# Shaping a nanobody against Obp56b

Obp56b is a member of the odorant-binding protein family from Drosophila. The site considered here is a largely helical surface, bordered by loops, with many nonpolar side chains.

Target sequence: MKVQVFLLLLVLGVSMAQTPAELAAYKEKQQACVKELKISDAEAAQLTTDKEVPSPTAAGKCYYNCLYKQLGLVGADDKPNNQAIMKYTQARFSKAPMDKIKAELAACAVGNAKFENKCEFMHGFEQCMSKALKA

Starting nanobody (VHH): EVQLVESGGGLVQAGGSLRLSCAASGFTVSSNIMGWYRQAPGKQRVVVASIFPDGKLKYANSVKGRFTISRDNAKNTVYLQMNSLKPEDTAVYYCARLNPEEDLFGPSWGQGTQVTVSS

Predicted starting complex, target first:
Amino acid sequence: MKVQVFLLLLVLGVSMAQTPAELAAYKEKQQACVKELKISDAEAAQLTTDKEVPSPTAAGKCYYNCLYKQLGLVGADDKPNNQAIMKYTQARFSKAPMDKIKAELAACAVGNAKFENKCEFMHGFEQCMSKALKA
Amino acid sequence: EVQLVESGGGLVQAGGSLRLSCAASGFTVSSNIMGWYRQAPGKQRVVVASIFPDGKLKYANSVKGRFTISRDNAKNTVYLQMNSLKPEDTAVYYCARLNPEEDLFGPSWGQGTQVTVSS
Repeated sequence: MKVQVFLLLLVLGVSMAQTPAELAAYKEKQQACVKELKISDAEAAQLTTDKEVPSPTAAGKCYYNCLYKQLGLVGADDKPNNQAIMKYTQARFSKAPMDKIKAELAACAVGNAKFENKCEFMHGFEQCMSKALKA
Repeated sequence: EVQLVESGGGLVQAGGSLRLSCAASGFTVSSNIMGWYRQAPGKQRVVVASIFPDGKLKYANSVKGRFTISRDNAKNTVYLQMNSLKPEDTAVYYCARLNPEEDLFGPSWGQGTQVTVSS
């Protein structure tokens, strides 16, 4: 199976991209989600730079559900690619030990399993991961 | 298929104890993340306790020291021992299963069991 180097493209806000082309491709995926979801410029600026959004709109809550699909972290069948999510999370929180990343992925999924709506789930999941792994 | 059946709920006085059971079929509880969640009237469902395949336990701060999650692998059953119950523990309690190998984002739920703690 081919390994797609672009699946490892880095999160905006920390310079984790390997080349300008990789960063541009990541930003294109972020902007595709902003456009598709009709997220306001103000909320988009916070979301695309990994800033906390204190009162997210319904559209803004869908941002990470969209982004995970754009990055191939979740398949068309809504099933997670656990290995891809692990690599993406490690790239975002490079100072966190791998065993903590694994534990927090599971814990954050458990904490947000109450949400049947995928946007609510992914929004809460990403908030949980950010809080757990930022230090 | 996958089924989760909760039992053991009921009415109990404050300070009392209950033990909830979650009988599982269609999967092995020891290979999955199992959790107890509760939903008080008018509130969102929240996790109160979880047990992971490696045996690690996690509890909500509001129940630490009072609630104990456990499993019996031979009976394929998960338990929640609830001690020192308070009126604020009144809720419908749900058992849930998350499969860490296949679909961590798609939990299976039981139908719930009512716990009512009278003052």

Residues are numbered sequentially along each chain, without an antibody numbering scheme. All structures and binding effects here come from computation, not measurement.

In the starting model, binder I33 in CDR1 and L98 in CDR3 rest against target V110, whose backbone forms a hydrogen bond with framework Y37. Further along CDR3, the backbone of P100 bonds to target N82, while binder F105 lies against target P80, I85, F121, M122 and F125. Each step mutates the current lead, which at first is this starting nanobody.

## The CDR3 loop

Does the D103I and P107V variant bind more tightly than the starting nanobody? Yes, it is predicted to, and it becomes the current lead.

Binder D103 only grazes target P80, whereas I103 rests on target A106. V107 keeps proline's contact with target A113. The loop also shifts: binder L104 leaves target A109 and gains Y68, P80 and I85, while binder F105 gives up target I85 and F125. A better seat for the leucine may explain the gain, but neither mutation can be credited alone.

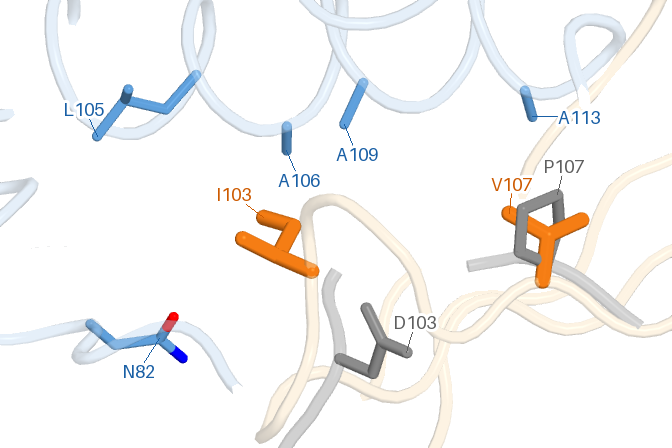
D103I and P107V near target A106 and A113, with old side chains gray, new ones orange and target residues blue. Throughout, dashed lines are the polar contacts of just the one model drawn; a bond that most other predictions lack is treated as absent in the text.

What is the expected effect of E102L? It is expected to diminish binding, so the current lead stays.

Binder E102 lies against target P80. Leucine loses that contact and only brushes target N82. The mutation appears to trade a well-solvated charge for a greasy side chain with nowhere to bury itself.

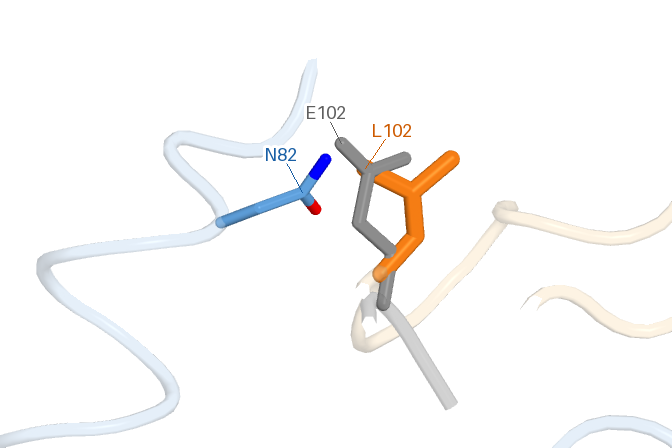
E102L beside target N82.

Which binds more strongly, the I103M and L104V variant or the current lead? The current lead does in the prediction, and it is kept.

Binder L104 reaches target Y68, P80, I85, F121, M122 and F125, but the shorter valine reaches only F121. Binder M103 loses isoleucine's contact with target A106 and skims P80. Poorer filling of the hydrophobic patch is a likely cause, though both mutations may contribute.

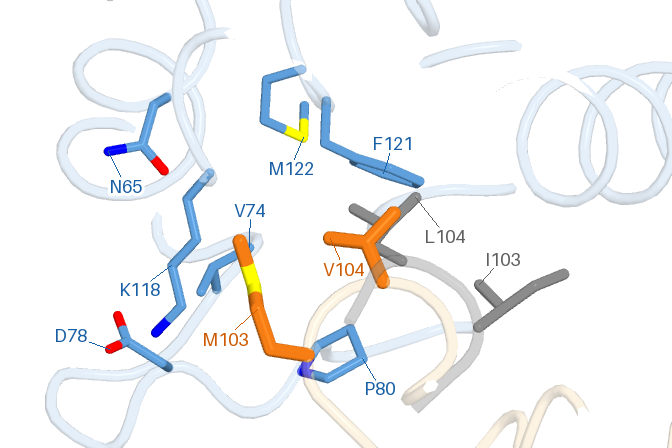
L104V and I103M with target P80, F121 and M122.

How does predicted affinity change with F105Y? It holds about steady, and the mutation is not carried forward.

In the current lead, binder F105 touches target V74, D78, K118, F121 and M122. Tyrosine loses target F121 and M122, but adds P80 and a hydrogen bond to N65. The new polar contact may offset the lost nonpolar packing.

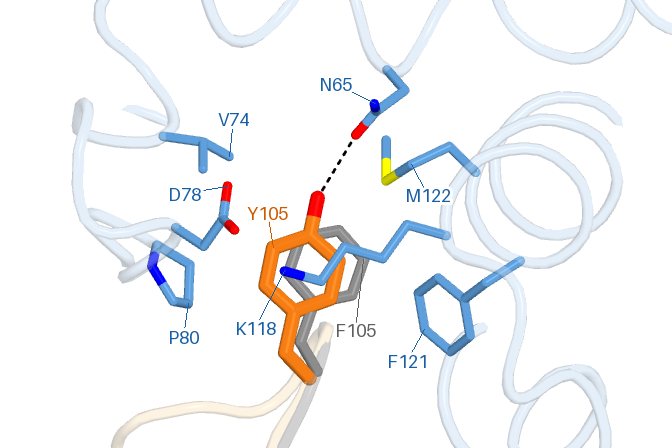
F105Y among target N65, V74, D78 and K118.

How is binding affected by P100L with F105K? Very negatively, the model predicts, and both are dropped.

Binder P100 makes a backbone hydrogen bond to target N82, and binder F105 covers the patch around target V74 and F121. The variant cannot be placed reliably, so its contacts are unknown. Removing proline may loosen the loop, and lysine may suit that patch poorly.

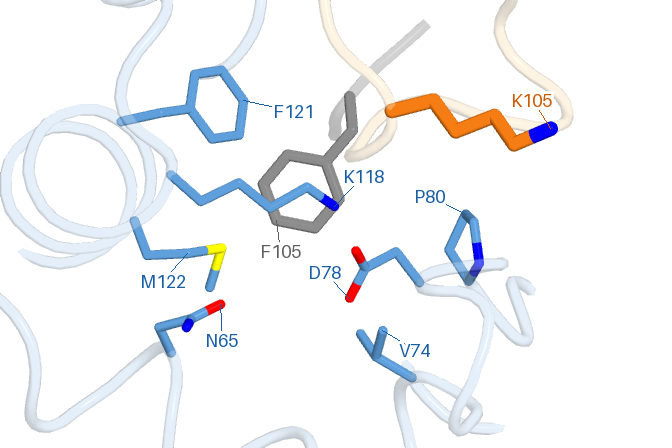
F105K with target V74, K118, F121 and M122.

Does E101Q with F105L give a stronger binder, a weaker one or no change? A weaker one is predicted, so the current lead stands.

Binder E101 lightly touches target P80 and N82, and Q101 gains a backbone hydrogen bond to N82. Binder L105, however, meets only target P80 and loses the ring's broad contact. Either that loss or the missing negative charge could matter.

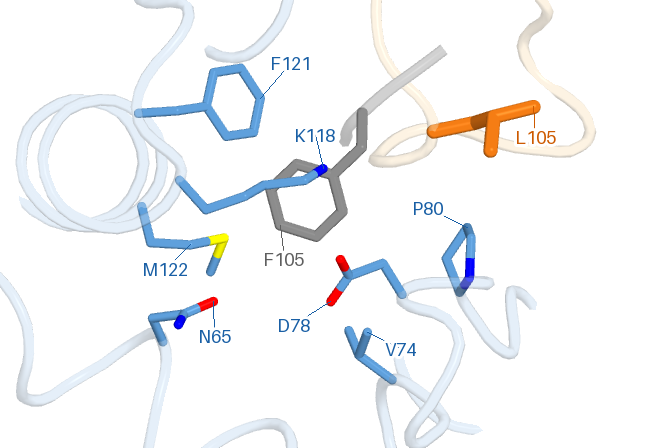
F105L with target V74, P80 and F121.

Does the L104R variant bind more tightly than the current lead? No, about as tightly in the model, and leucine stays.

Arginine keeps leucine's contacts with target Y68, I85 and F125, and loses P80, F121 and M122. It adds hydrogen bonds to target Y68 and T89 and a salt bridge to E126. Its long stem can apparently stand in for leucine while its charged tip finds polar partners. Against these gains, binder P100 loses its bond to target N82, and binder F105 leaves target D78 and K118.

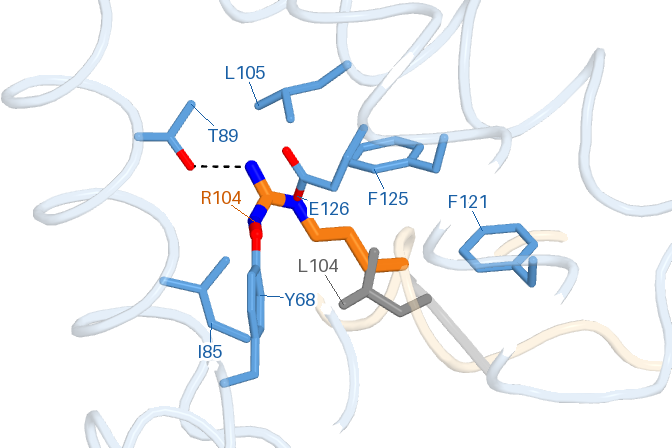
L104R among target Y68, I85, T89, F125 and E126.

What effect should be expected from L98M with F105Q? Essentially none on computed binding, and neither is kept.

Binder M98 retains leucine's contacts with target A109 and V110 but loses A113. Binder Q105 meets only target P80. The contacts do not explain why so much lost packing costs so little, and the result cautions against calling the aromatic ring indispensable.

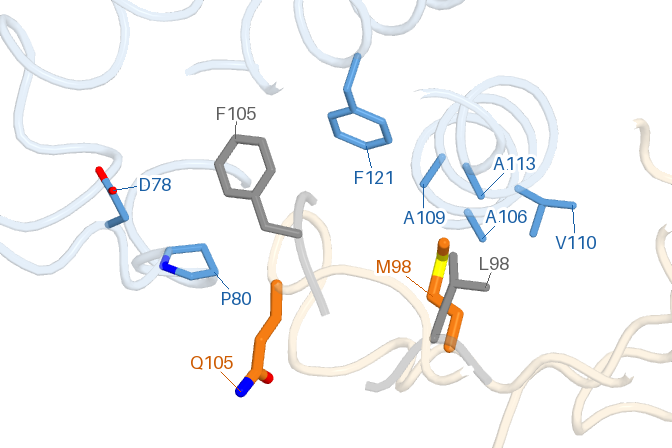
F105Q and L98M with target P80, A109, V110 and A113.

How does I103N rank against the current lead? The variant appears stronger in the prediction and becomes the current lead.

Isoleucine rests on target A106, whereas asparagine lies against target P80. Binder P100 now reaches target A106 and binder I33 gains target V110, although binder L104 loses target Y68. A small polar residue may let the loop settle better. This also suggests that the gain from D103I with P107V does not reflect a need for hydrophobicity at binder position 103.

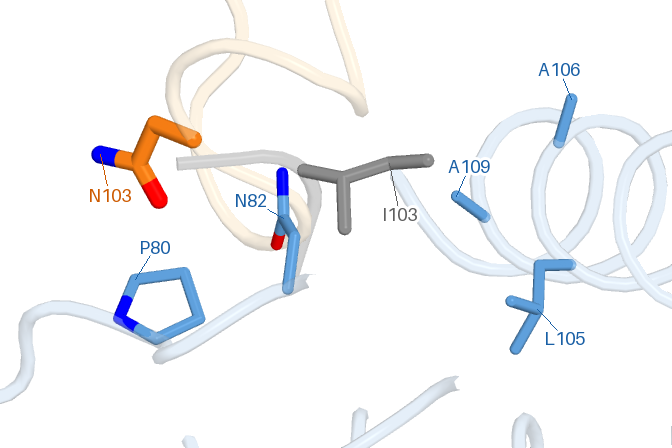
I103N with target P80, N82 and A106.

## The face around target V110

What happens to predicted affinity with P53I and L98F? It stays about level, so the current lead is unchanged.

Binder position 53, in CDR2, has no lasting contact with the target as either residue. Binder F98 keeps leucine's contact with target V110 and adds A113. Nearby, binder F52 gains target A107, but binder I33 loses target A106 and binder V47 loses target V110. The packing seems to be redistributed without improving.

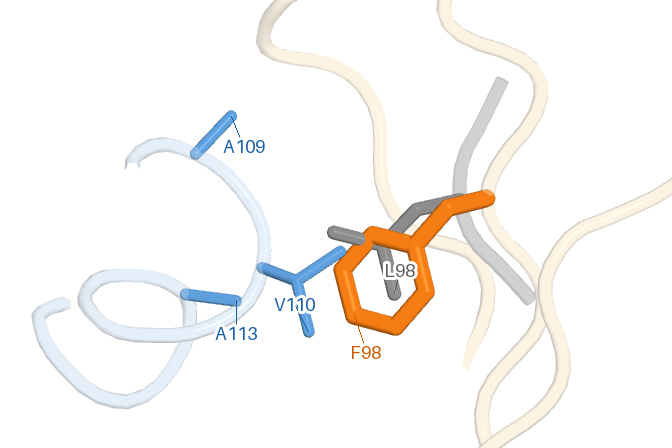
L98F beside target A109, V110 and A113.

How does binding respond to I33V with P53I? Positively in the model, and both mutations join the current lead.

Binder I33 lies against target A106 and V110, while the smaller valine only grazes V110. Binder I53, like the proline, makes no persistent contact. The gains lie elsewhere: binder F52 settles onto target A107 and V110, and binder E101 reaches target K102, though binder V107 leaves target A113. Trimming position 33 may make room for the F52 ring, but I33V is not tested alone.

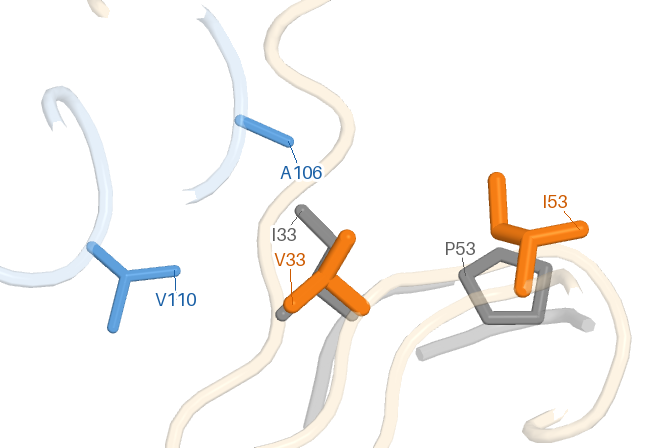
I33V and P53I with target A106 and V110.

## CDR2 and CDR3 side by side

Is the E101L and F105V variant stronger, weaker or unchanged as a binder? It is predicted to be far weaker and is set aside.

Binder E101 touches target K102 and bonds through its backbone to target N82. Binder F105 spans target V74, P80, K118, F121 and M122. No trustworthy bound arrangement emerges for the variant. Removing an acid near a lysine and shrinking the ring are both plausible costs.

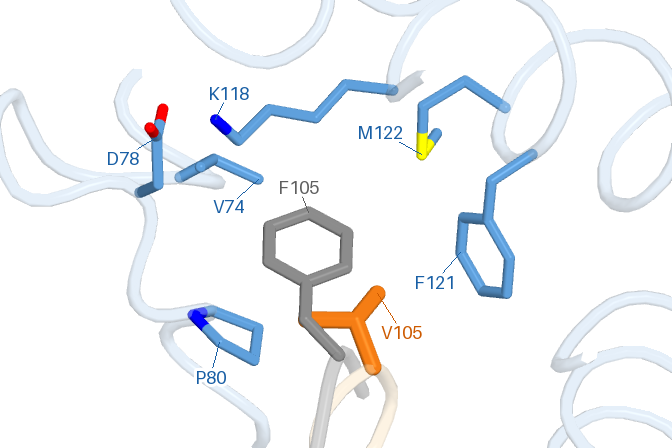
F105V with target V74, P80, K118 and F121.

What are S50G and P100G expected to do? They are expected to diminish binding greatly, and neither is kept.

Binder S50 only brushes target V110, while binder P100 rests on target A106 and A109 and bonds to N82. The variant's position on the target is uncertain. Glycine offers no side chain for packing and frees the backbone, so the loop may lose its shape. That fits the result with P100L, though both proline mutations come with a second change.

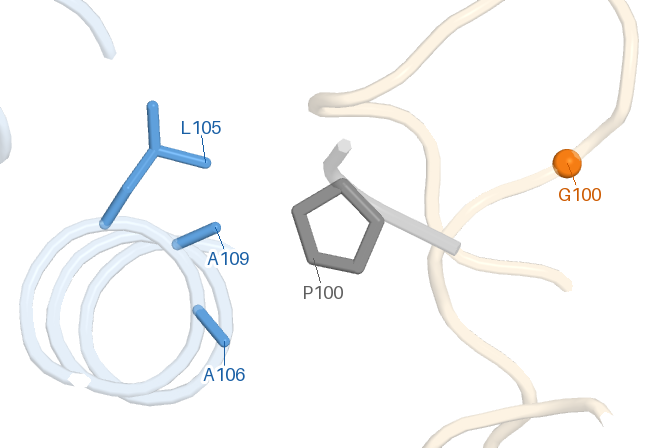
P100G with target L105, A106 and A109.

Which is the stronger binder, the current lead or its S50R and E102L variant? The current lead is, by a wide predicted margin, and it stays.

Binder R50 skims target V110, as serine does, and also G111. Binder position 102 only grazes target N82 before and after. Elsewhere, binder R45 gains a salt bridge to target E116, and binder L104 gains target L105 and A109. However, binder Y37 loses its hydrogen bond to target V110, binder V47 leaves that residue, and binder F52 leaves target A106. The bulky arginine may disturb this close-fitting face, adding to the cost that E102L shows alone.

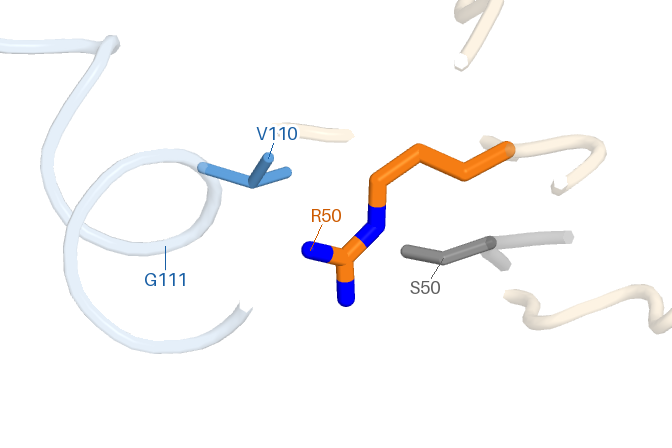
S50R beside target V110 and G111.

How does predicted affinity move with K56R and N103D? It holds roughly steady, and the current lead is retained.

Binder R56 reaches target A103, where lysine has no stable contact. Binder D103 only brushes target P80 and N82, in place of asparagine's firmer contact with P80. The two effects may cancel, or both may be small.

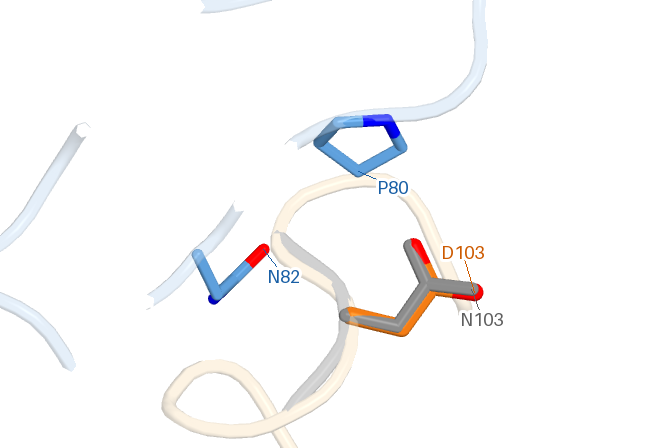
N103D beside target P80 and N82.

How is binding affected by F52Y with E101R? Very negatively in the prediction, so both are discarded.

Binder Y52 keeps phenylalanine's contacts with target A106, A107 and V110. Binder R101 keeps the backbone bond to target N82 but loses K102. CDR3 also shifts: P100, L104 and F105 lose target A109, F121 and K118, respectively. In exchange, binder L104 gains target L105, and binder F105 gains target I85 and F125. Repulsion between the arginine and target K102 is a reasonable inference, but the added hydroxyl cannot be ruled out.

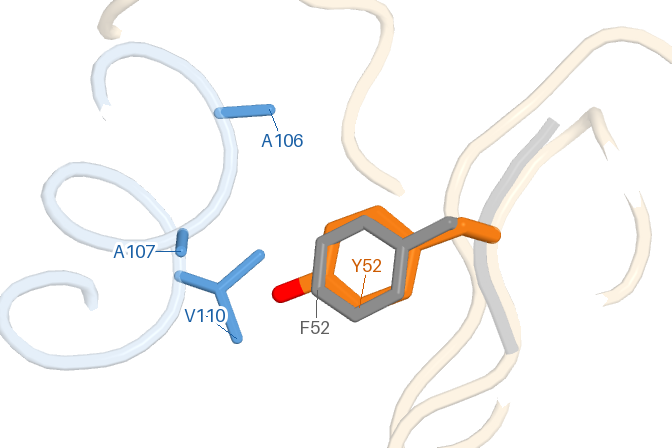
F52Y with target A106, A107 and V110.

Does L98T with N103W make a stronger binder, a weaker one or no difference? A far weaker one is predicted, and the pair is dropped.

Binder L98 rests on target V110, and binder N103 on target P80. The model finds no dependable placement for the variant. Tryptophan may be too large for its place in the loop, and threonine may cover target V110 poorly.

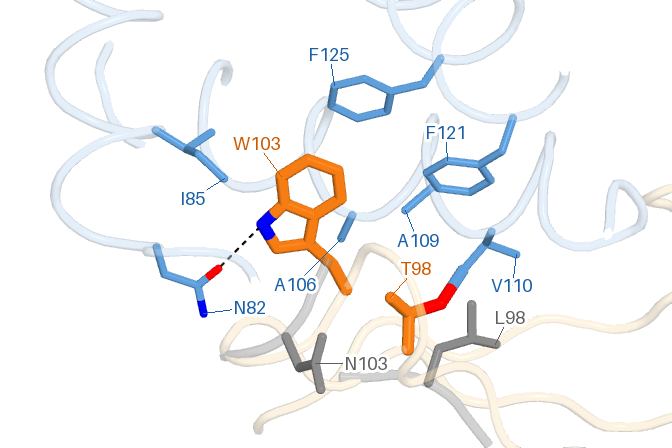
N103W and L98T with target N82, A106, A109 and V110.

## The whole interface

The best design carries I33V, P53I, D103N (by way of isoleucine) and P107V. It is predicted to bind far better than the starting nanobody, and its interface is modelled with confidence.

Final sequence: EVQLVESGGGLVQAGGSLRLSCAASGFTVSSNVMGWYRQAPGKQRVVVASIFIDGKLKYANSVKGRFTISRDNAKNTVYLQMNSLKPEDTAVYYCARLNPEENLFGVSWGQGTQVTVSS

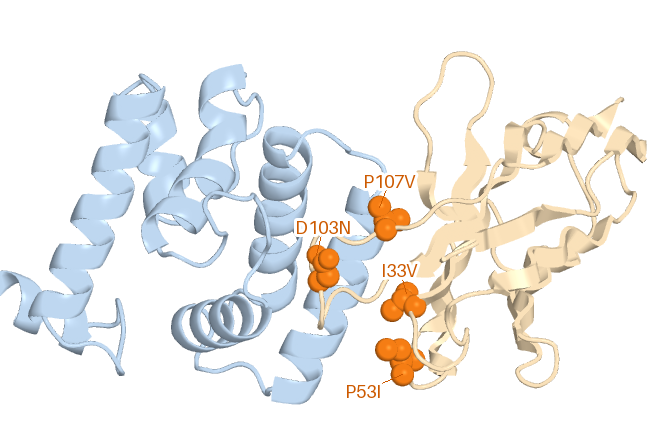
The final complex, with the target pale blue, the binder pale orange and side chains that differ from the start as orange spheres.

The predictions favor close, nonpolar packing around target V110, supplied by binder Y37, V47, F52 and L98. Binder Y37 also bonds to the target backbone, and framework W109 rests on target A113. Valine at binder position 33, paired with I53, suits this face.

In CDR3, they favor proline at 100, glutamates at 101 and 102, and a small polar residue at 103. The backbones of binder P100, E101 and L104 all bond to target N82. Binder position 104 does best with enough length to reach target F125, as leucine and arginine have. Phenylalanine or tyrosine is the best-supported choice at binder position 105, although glutamine is tolerated alongside L98M.

The predictions disfavor leucine at binder position 102. With less certainty, because these mutations come in pairs, they also argue against replacing binder S50, P100 or E101, shortening L104, adding bulk at 103, or putting leucine, valine or lysine at 105.